# Design review of a minibinder for a bacterial ferritin-like diiron domain-containing protein

Target sequence: MNDLRSKLERGWKRLHSVLDPKNQVEKQLLDALQQNYAEEQQVSEVLTKESERIPYAHLRKKLLDIAARERHHAELLAAKIHELGGSLPERATRSHDQREQGNFVTTLDLLELLQEEKEAYVDYLKAAHLAKEAGKTDLTGLLRQIAEEERRHRKELIEVLTKLNPLPTHS

Starting binder sequence: DEELEEFARGVQRLKKLVLQYNLDDDDEDDEDAEEEIKREFKRNRKMESRLKKKYGGSDEFFYRLEQFIQ

Modelled complex:
Amino acid sequence: MNDLRSKLERGWKRLHSVLDPKNQVEKQLLDALQQNYAEEQQVSEVLTKESERIPYAHLRKKLLDIAARERHHAELLAAKIHELGGSLPERATRSHDQREQGNFVTTLDLLELLQEEKEAYVDYLKAAHLAKEAGKTDLTGLLRQIAEEERRHRKELIEVLTKLNPLPTHS
Amino acid sequence: DEELEEFARGVQRLKKLVLQYNLDDDDEDDEDAEEEIKREFKRNRKMESRLKKKYGGSDEFFYRLEQFIQ
Repeated sequence: MNDLRSKLERGWKRLHSVLDPKNQVEKQLLDALQQNYAEEQQVSEVLTKESERIPYAHLRKKLLDIAARERHHAELLAAKIHELGGSLPERATRSHDQREQGNFVTTLDLLELLQEEKEAYVDYLKAAHLAKEAGKTDLTGLLRQIAEEERRHRKELIEVLTKLNPLPTHS
Repeated sequence: DEELEEFARGVQRLKKLVLQYNLDDDDEDDEDAEEEIKREFKRNRKMESRLKKKYGGSDEFFYRLEQFIQ
């Protein structure tokens, strides 16, 4: 009887641990941070690649500055992921292509990044909400700060795209 | 080549849509604009893929596009 009761109590406690709302929030938070980390790495790589095709030095510098800030966000996220006991996701799948990068990195890629920066803002606010529910006040503030930096990066990317003409002027 | 011109104009149209949408940054309710942008991305990505196949790969497609734009 005591052995059976102990097994039932351990099973019941394990079930409650899995169903604990705080445990679910922390799992969702970790997943969000891992997704944000992967996206920051991808954005930084695309921006660096696109800068190589920009003929104007000040626009190239703007893209590289954004890329550096995105790498810094990835570093901050990596530290928080490790603090939560998670692992870094594998580097993004695309070998998007060392094969294609030397010819034409299409304006479509920069436009797609601009749309992704809008989604990144929302994604960081969602992660901040999860961090608040998990009682992680410092992380909440950090994620909100990163969200505002993503909005700034969006405006800077708009400035670059406005100055780039996808068609020749005398075509 | 008319297909290259059509692609370039499609990208320019998409650029205008995306920039206009993002310049109006106080409007989160413009679901019609977001849906139009998604449709235009899909259309331009399909045309890019079709042209890459037509020219036998990405390198030849981009070479021809750059010659056309110049």

The site spans two target helices and their adjoining loops. Leu108, Leu111, Leu114, Ile158 and Leu161 form a hydrophobic patch bordered by polar and charged residues, with the Arg99 to Thr106 loop and the tail around Pro168 nearby. The binder has three helices and 70 residues, so every residue numbered above 70 belongs to the target. Its first helix lies along the patch, its second meets Leu108 to Gln115, and its third reaches the loops.

All structures and outcomes here are model predictions, not experimental measurements. Each mutant is made from, and compared with, the incumbent, the best design so far.

1. V18S, F41Y and F62Y alter one residue in each binder helix. Val18 touches Leu111, Leu114 and Gln115; Phe41 touches Leu111, Glu112 and Gln115; Phe62 rests on Phe104. The mutant ranks lower. It has no reliably modelled pose, and no single change can be blamed.

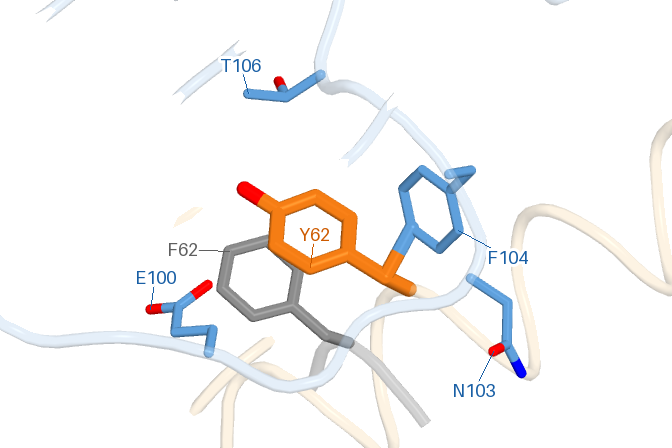
F62Y near target Glu100, Phe104 and Thr106, with the old side chain gray, the new one orange and target residues blue. In every panel, a dashed line is a polar contact in that particular model; some don't hold up in repeat predictions, and the text doesn't count them.

2. D29Y, S58A and F62Y replace a loop aspartate with no lasting target contact, a serine hydrogen-bonded to Glu100, and the phenylalanine on Phe104. Predicted binding is stronger, and all three are kept. Tyr62 lies against Glu100 and Val105, Ala58 grazes Glu100, and Tyr29 finds no steady partner. Binder Asp25 gains a backbone hydrogen bond to Arg151 and Asp27 a salt bridge to Arg154, so a better-seated loop may contribute.

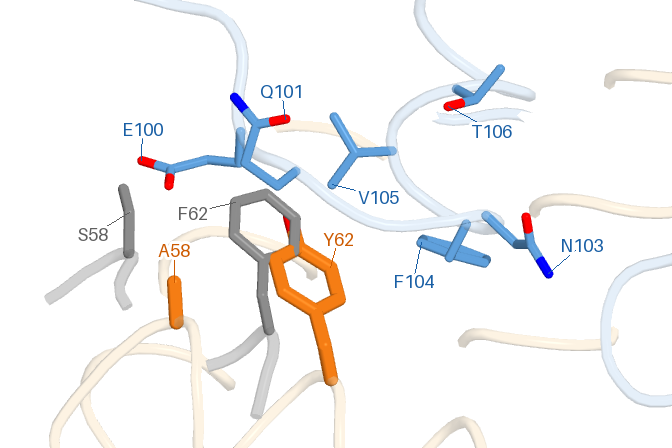
F62Y and S58A beside target Glu100, Phe104 and Val105.

3. L14F enlarges a first-helix residue resting on Leu111. This mutant ranks far lower. No dependable pose emerges, which suggests that a rigid ring does not fit the space leucine occupies.

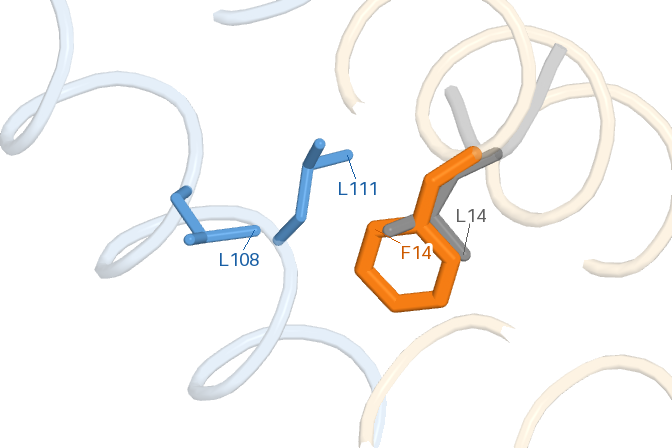
L14F with target Leu108 and Leu111.

4. V18S and K52I remove the valine against Leu111, Leu114 and Gln115 and a second-helix lysine paired with Glu100. Together they are predicted to improve binding, and both carry forward. Ser18 only brushes the two leucines and Ile52 brushes Glu100, while binder Asn44 and Glu48 settle onto Leu108. A smaller residue at 18 may let the helices seat differently. Both companions of F41Y in mutant 1 are now accepted, casting suspicion on Tyr41, although the backgrounds differ.

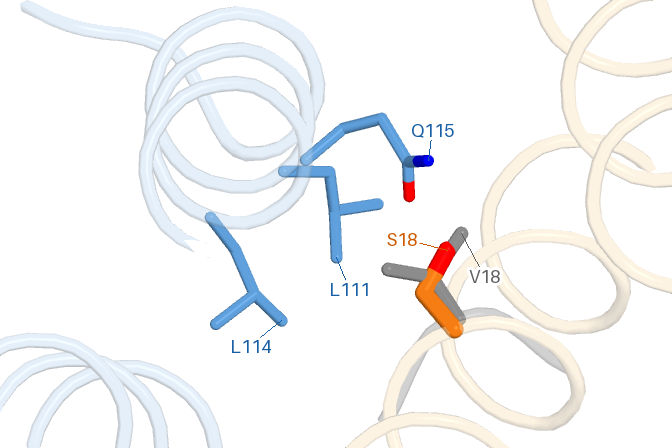
V18S opposite target Leu111, Leu114 and Gln115.

5. F41M exchanges the second-helix ring covering Leu111, Glu112 and Gln115 for a flexible chain. The mutant ranks higher and becomes the incumbent. Met41 keeps Leu111 and Glu112 but releases Gln115, while binder Val11 reaches Thr169 and Ala58 reaches Gln101. Methionine probably adapts better to the patch's edge while still covering the leucine.

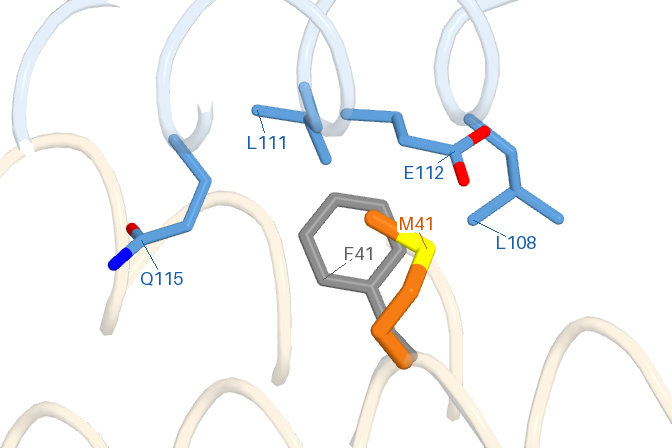
F41M among target Leu108, Leu111, Glu112 and Gln115.

6. E34F, M41S and D59Y come together. Second-helix Glu34 hydrogen-bonds to Gln115 near Glu119, Met41 covers Leu111 and Glu112, and third-helix Asp59 touches Gly102 and hydrogen-bonds to Asn103. Predicted binding is far weaker. The binder cannot be placed with confidence; losing hydrophobic cover, hydrogen bonds or both could be responsible.

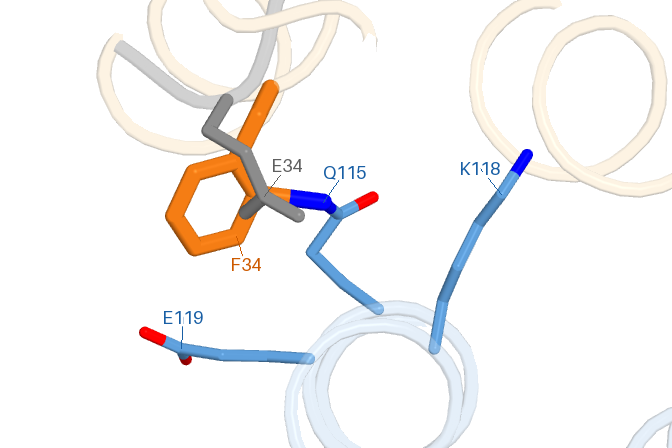
E34F near target Gln115, Lys118 and Glu119.

7. Q12T, Y62L and E66D affect residues facing the target's tail: Gln12 grazes its end, Tyr62 touches Thr106 and Pro168, and Glu66 touches Leu167. The set is predicted to impair binding. In a shifted pose, Thr12 skims Pro166, Leu62 meets Phe104 and Asp66 has no stable partner. The shorter side chains may hold the tail less well.

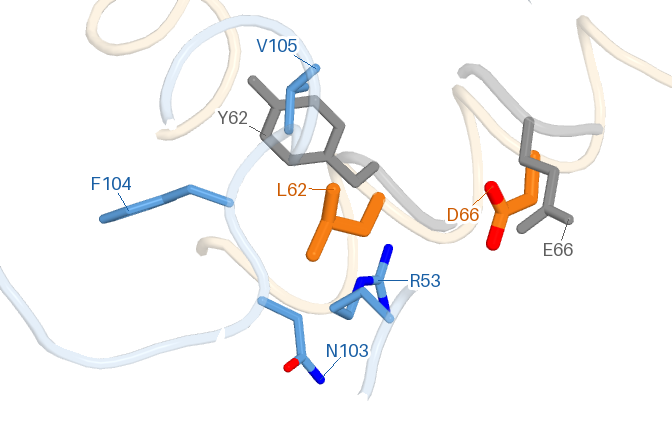
Y62L and E66D, with the old binder laid onto the new pose, near target Arg53, Asn103, Phe104 and Val105.

8. D25S and Y62F replace the loop aspartate that bonds to Arg151 through its backbone and pairs with Lys155, and the tyrosine on Thr106 and Pro168. The mutant ranks much lower. The binder moves, with Ser25 hydrogen-bonding to Lys118 and Phe62 lying on Asn103 and Phe104. Either the lost charge or the lost hydroxyl could matter.

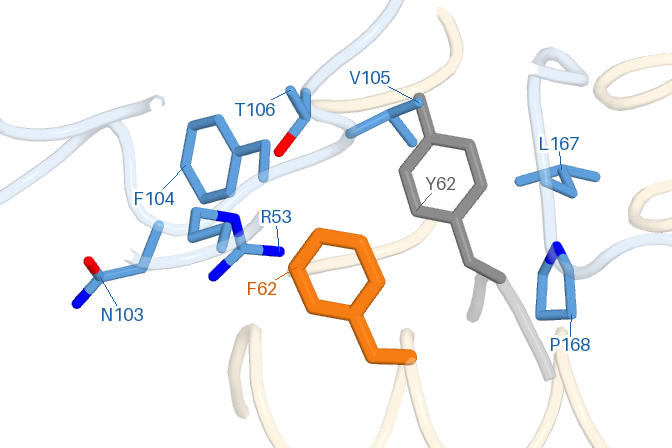
Y62F with target Asn103, Phe104, Thr106 and Pro168.

9. K15Y puts a ring in place of the first-helix lysine lying on Leu111. It is predicted to diminish binding greatly. Tyr15 keeps Leu111, adds Pro166 and hydrogen-bonds to the Leu161 backbone, but binder Val11 loses Thr107 and Thr169, and Asp25 loses Arg151. The ring seems to gain local contacts at the expense of the wider fit.

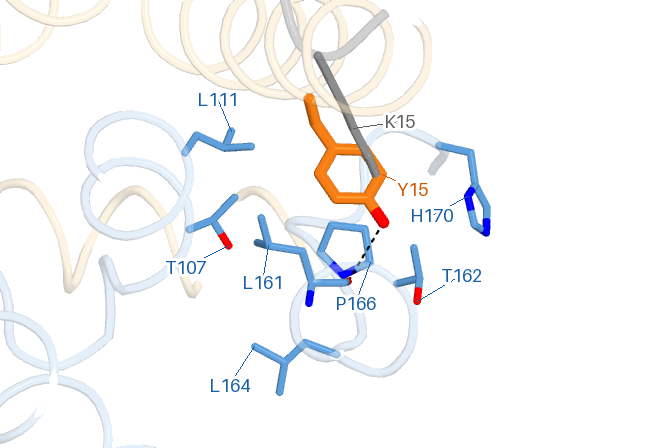
K15Y among target Thr107, Leu111, Leu161 and Pro166.

10. N22F replaces an asparagine late in the first helix that touches Leu114 and hydrogen-bonds to Arg154. The change is predicted to boost binding and is kept. Phe22 contacts Leu114, Gln115, Lys118 and Arg154, and its backbone hydrogen-bonds to Arg154. The carbon stems of these long polar side chains probably join the leucine in cradling the ring.

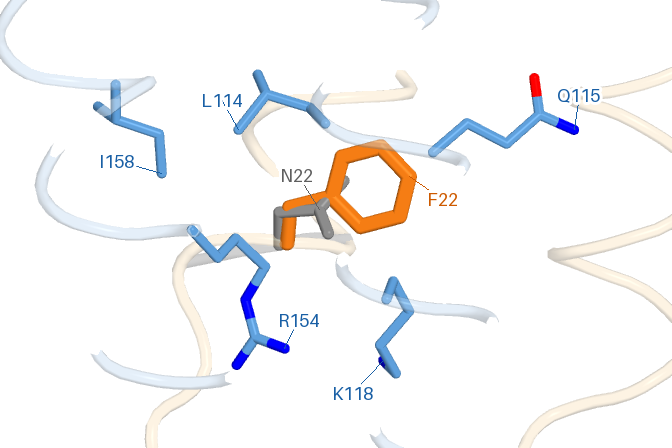
N22F among target Leu114, Gln115, Lys118 and Arg154.

11. Q12A trims a first-helix glutamine that only brushes His170. Predicted binding is much weaker. Ala12 grazes Leu167, and farther away binder Tyr29 loses Val122 and Lys38 loses its salt bridge to Glu119. The local contacts do not explain so large an effect.

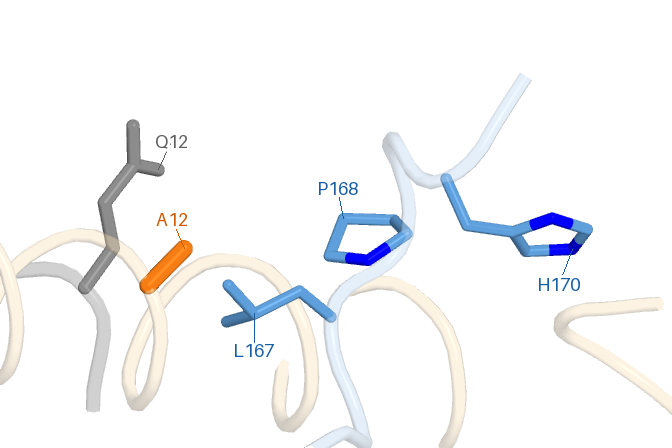
Q12A near target Leu167, Pro168 and His170.

12. K15Y and D59N alter the lysine, now resting on Leu161, and the aspartate holding Gly102 and Asn103. The pair ranks far lower. Tyr15 touches Leu111, Leu161 and Pro166, while Asn59 loses the hydrogen bonds to Asn103 and merely skims the loop. Since K15Y alone was damaging earlier, the cost of D59N is uncertain.

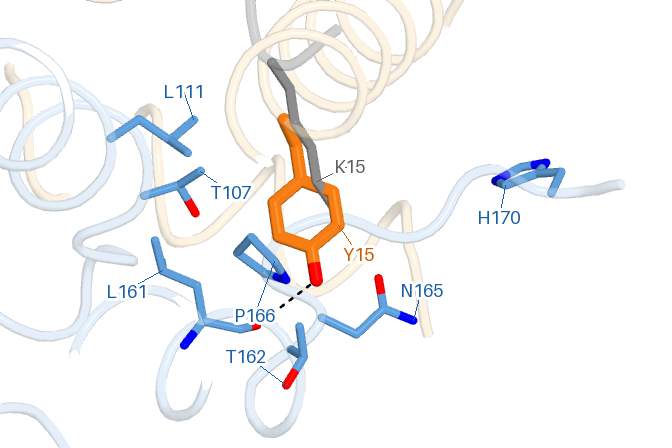
K15Y beside target Leu111, Leu161, Asn165 and Pro166.

13. K15Y, F22N and E34S replace the lysine on Leu161, the ring between Leu114 and Arg154, and the glutamate near Glu119. They are predicted to impair binding severely. The pose shifts: Tyr15 meets Leu111, Leu161 and Asn165, Asn22 hydrogen-bonds to Arg154, and Ser34 to Gln115. Binder Asp25 loses Lys155. Any relief of charge repulsion at 34 is apparently outweighed.

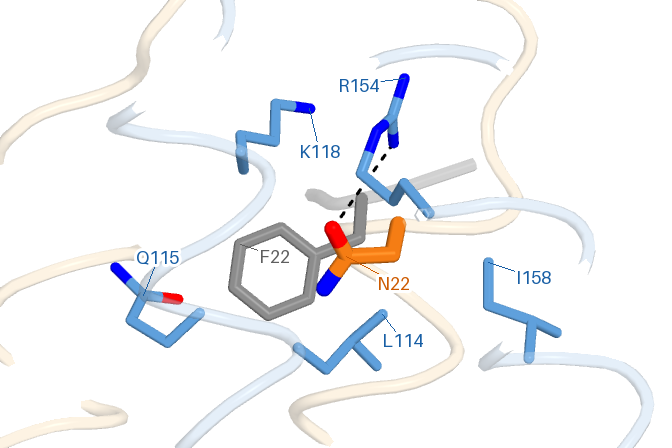
F22N with target Leu114, Lys118 and Arg154.

14. S18V restores valine where serine lightly touches Leu111. This mutant ranks far below the incumbent. Val18 presses on Leu111 and Leu114, but the binder shifts, breaking the links from the Phe22 backbone to Arg154, Leu23 to Ile158 and Asp25 to Lys155. This isolated change suggests that a small residue here lets the helix end and loop seat properly.

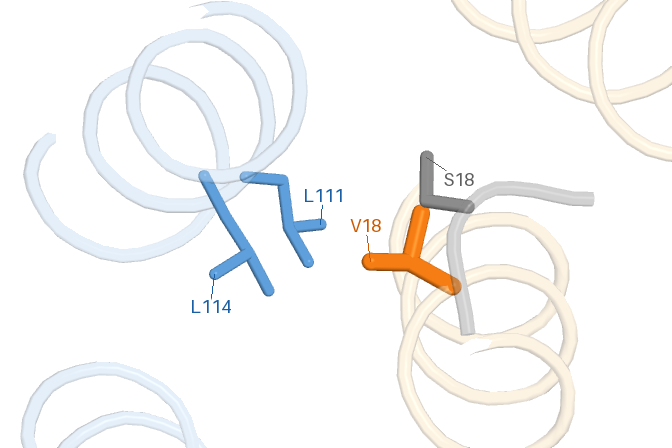
S18V facing target Leu111 and Leu114.

15. Q12L, L23E and A58K change residues that respectively graze His170, rest on Ile158 and touch Gln101. Predicted binding is weaker. Leu12 has no persistent contact, Glu23 scarcely reaches Ile158, and Lys58 brushes Asp109. Placing a charge beside hydrophobic Ile158 is a plausible cost, though it is not isolated.

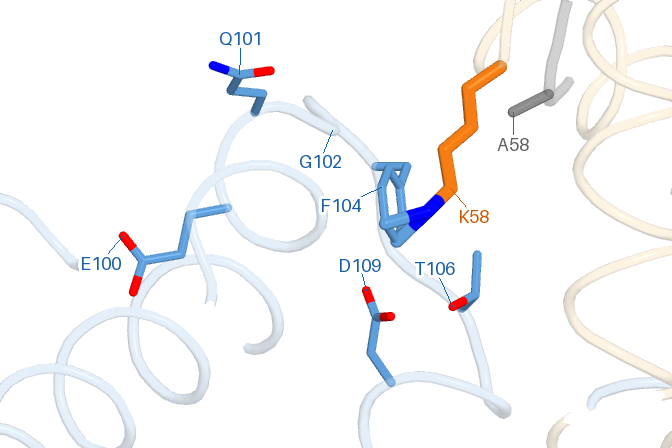
A58K near target Glu100, Gln101 and Asp109.

16. F22N and N44D remove the ring contacting Leu114, Gln115, Lys118 and Arg154 and add a charge to the second-helix residue on Leu108. The result ranks lower. Asn22 retains only Leu114 and a hydrogen bond to Arg154, while Asp44 stays on Leu108. Lost ring packing would agree with mutant 10, but Asp44 may contribute.

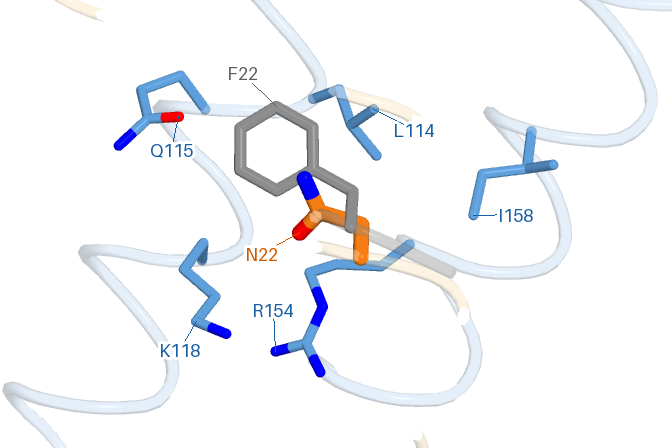
F22N amid target Leu114, Gln115, Lys118 and Arg154.

17. D25M replaces the loop aspartate paired with Lys155. It is predicted to diminish binding sharply. Met25 finds no steady partner, binder Tyr21 loses Lys118, Tyr29 loses Val122, and Phe22 loses its backbone bond to Arg154. The salt bridge probably anchors this whole stretch.

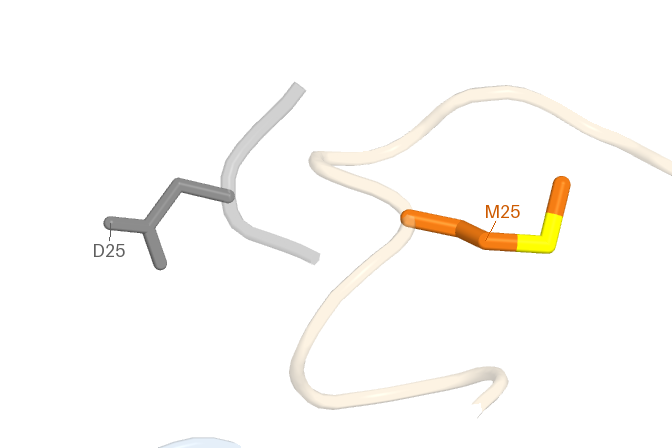
D25M, with the old binder laid onto the new pose and no target residue close enough to draw.

The best design is mutant 10, which ranks far higher than the start and has a confidently predicted interface. It carries V18S, N22F, D29Y, F41M, K52I, S58A and F62Y.

Final binder sequence: DEELEEFARGVQRLKKLSLQYFLDDDDEYDEDAEEEIKREMKRNRKMESRLIKKYGGADEFYYRLEQFIQ

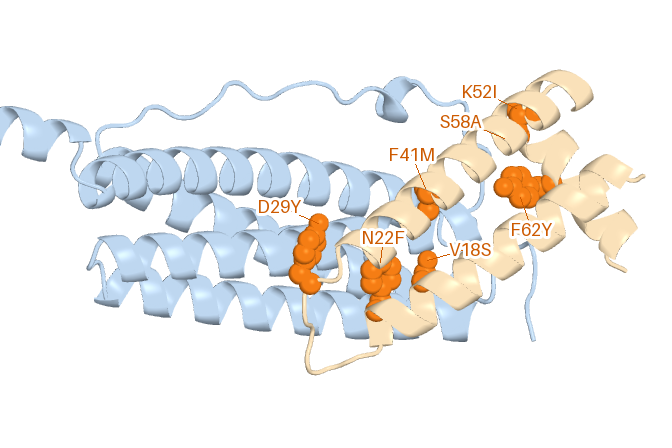
The final complex, with the target pale blue, the binder pale orange and side chains that differ from the start as orange spheres.

The predictions favor a binder that covers the hydrophobic patch with carefully sized side chains. Binder Phe7, Val11, Leu14, Lys15, Leu19 and Leu23 provide much of that cover. Single changes support a small serine at 18, an aromatic ring at 22 between Leu114 and Arg154, and a flexible methionine at 41 over Leu111.

Around the patch, they favor aspartate at 25 opposite Lys155 and, for unclear reasons, glutamine at 12. Asp59 and Tyr62 hold the target loop, though their support comes only from combined changes; Arg45 pairs with Asp109 and Glu112 but is untested. The changes to avoid are aromatic bulk at 14 or 15, valine at 18, alanine at 12 and loss of the charge at 25. In these models, extra contact at one position is a poor trade when it unseats the rest of the binder.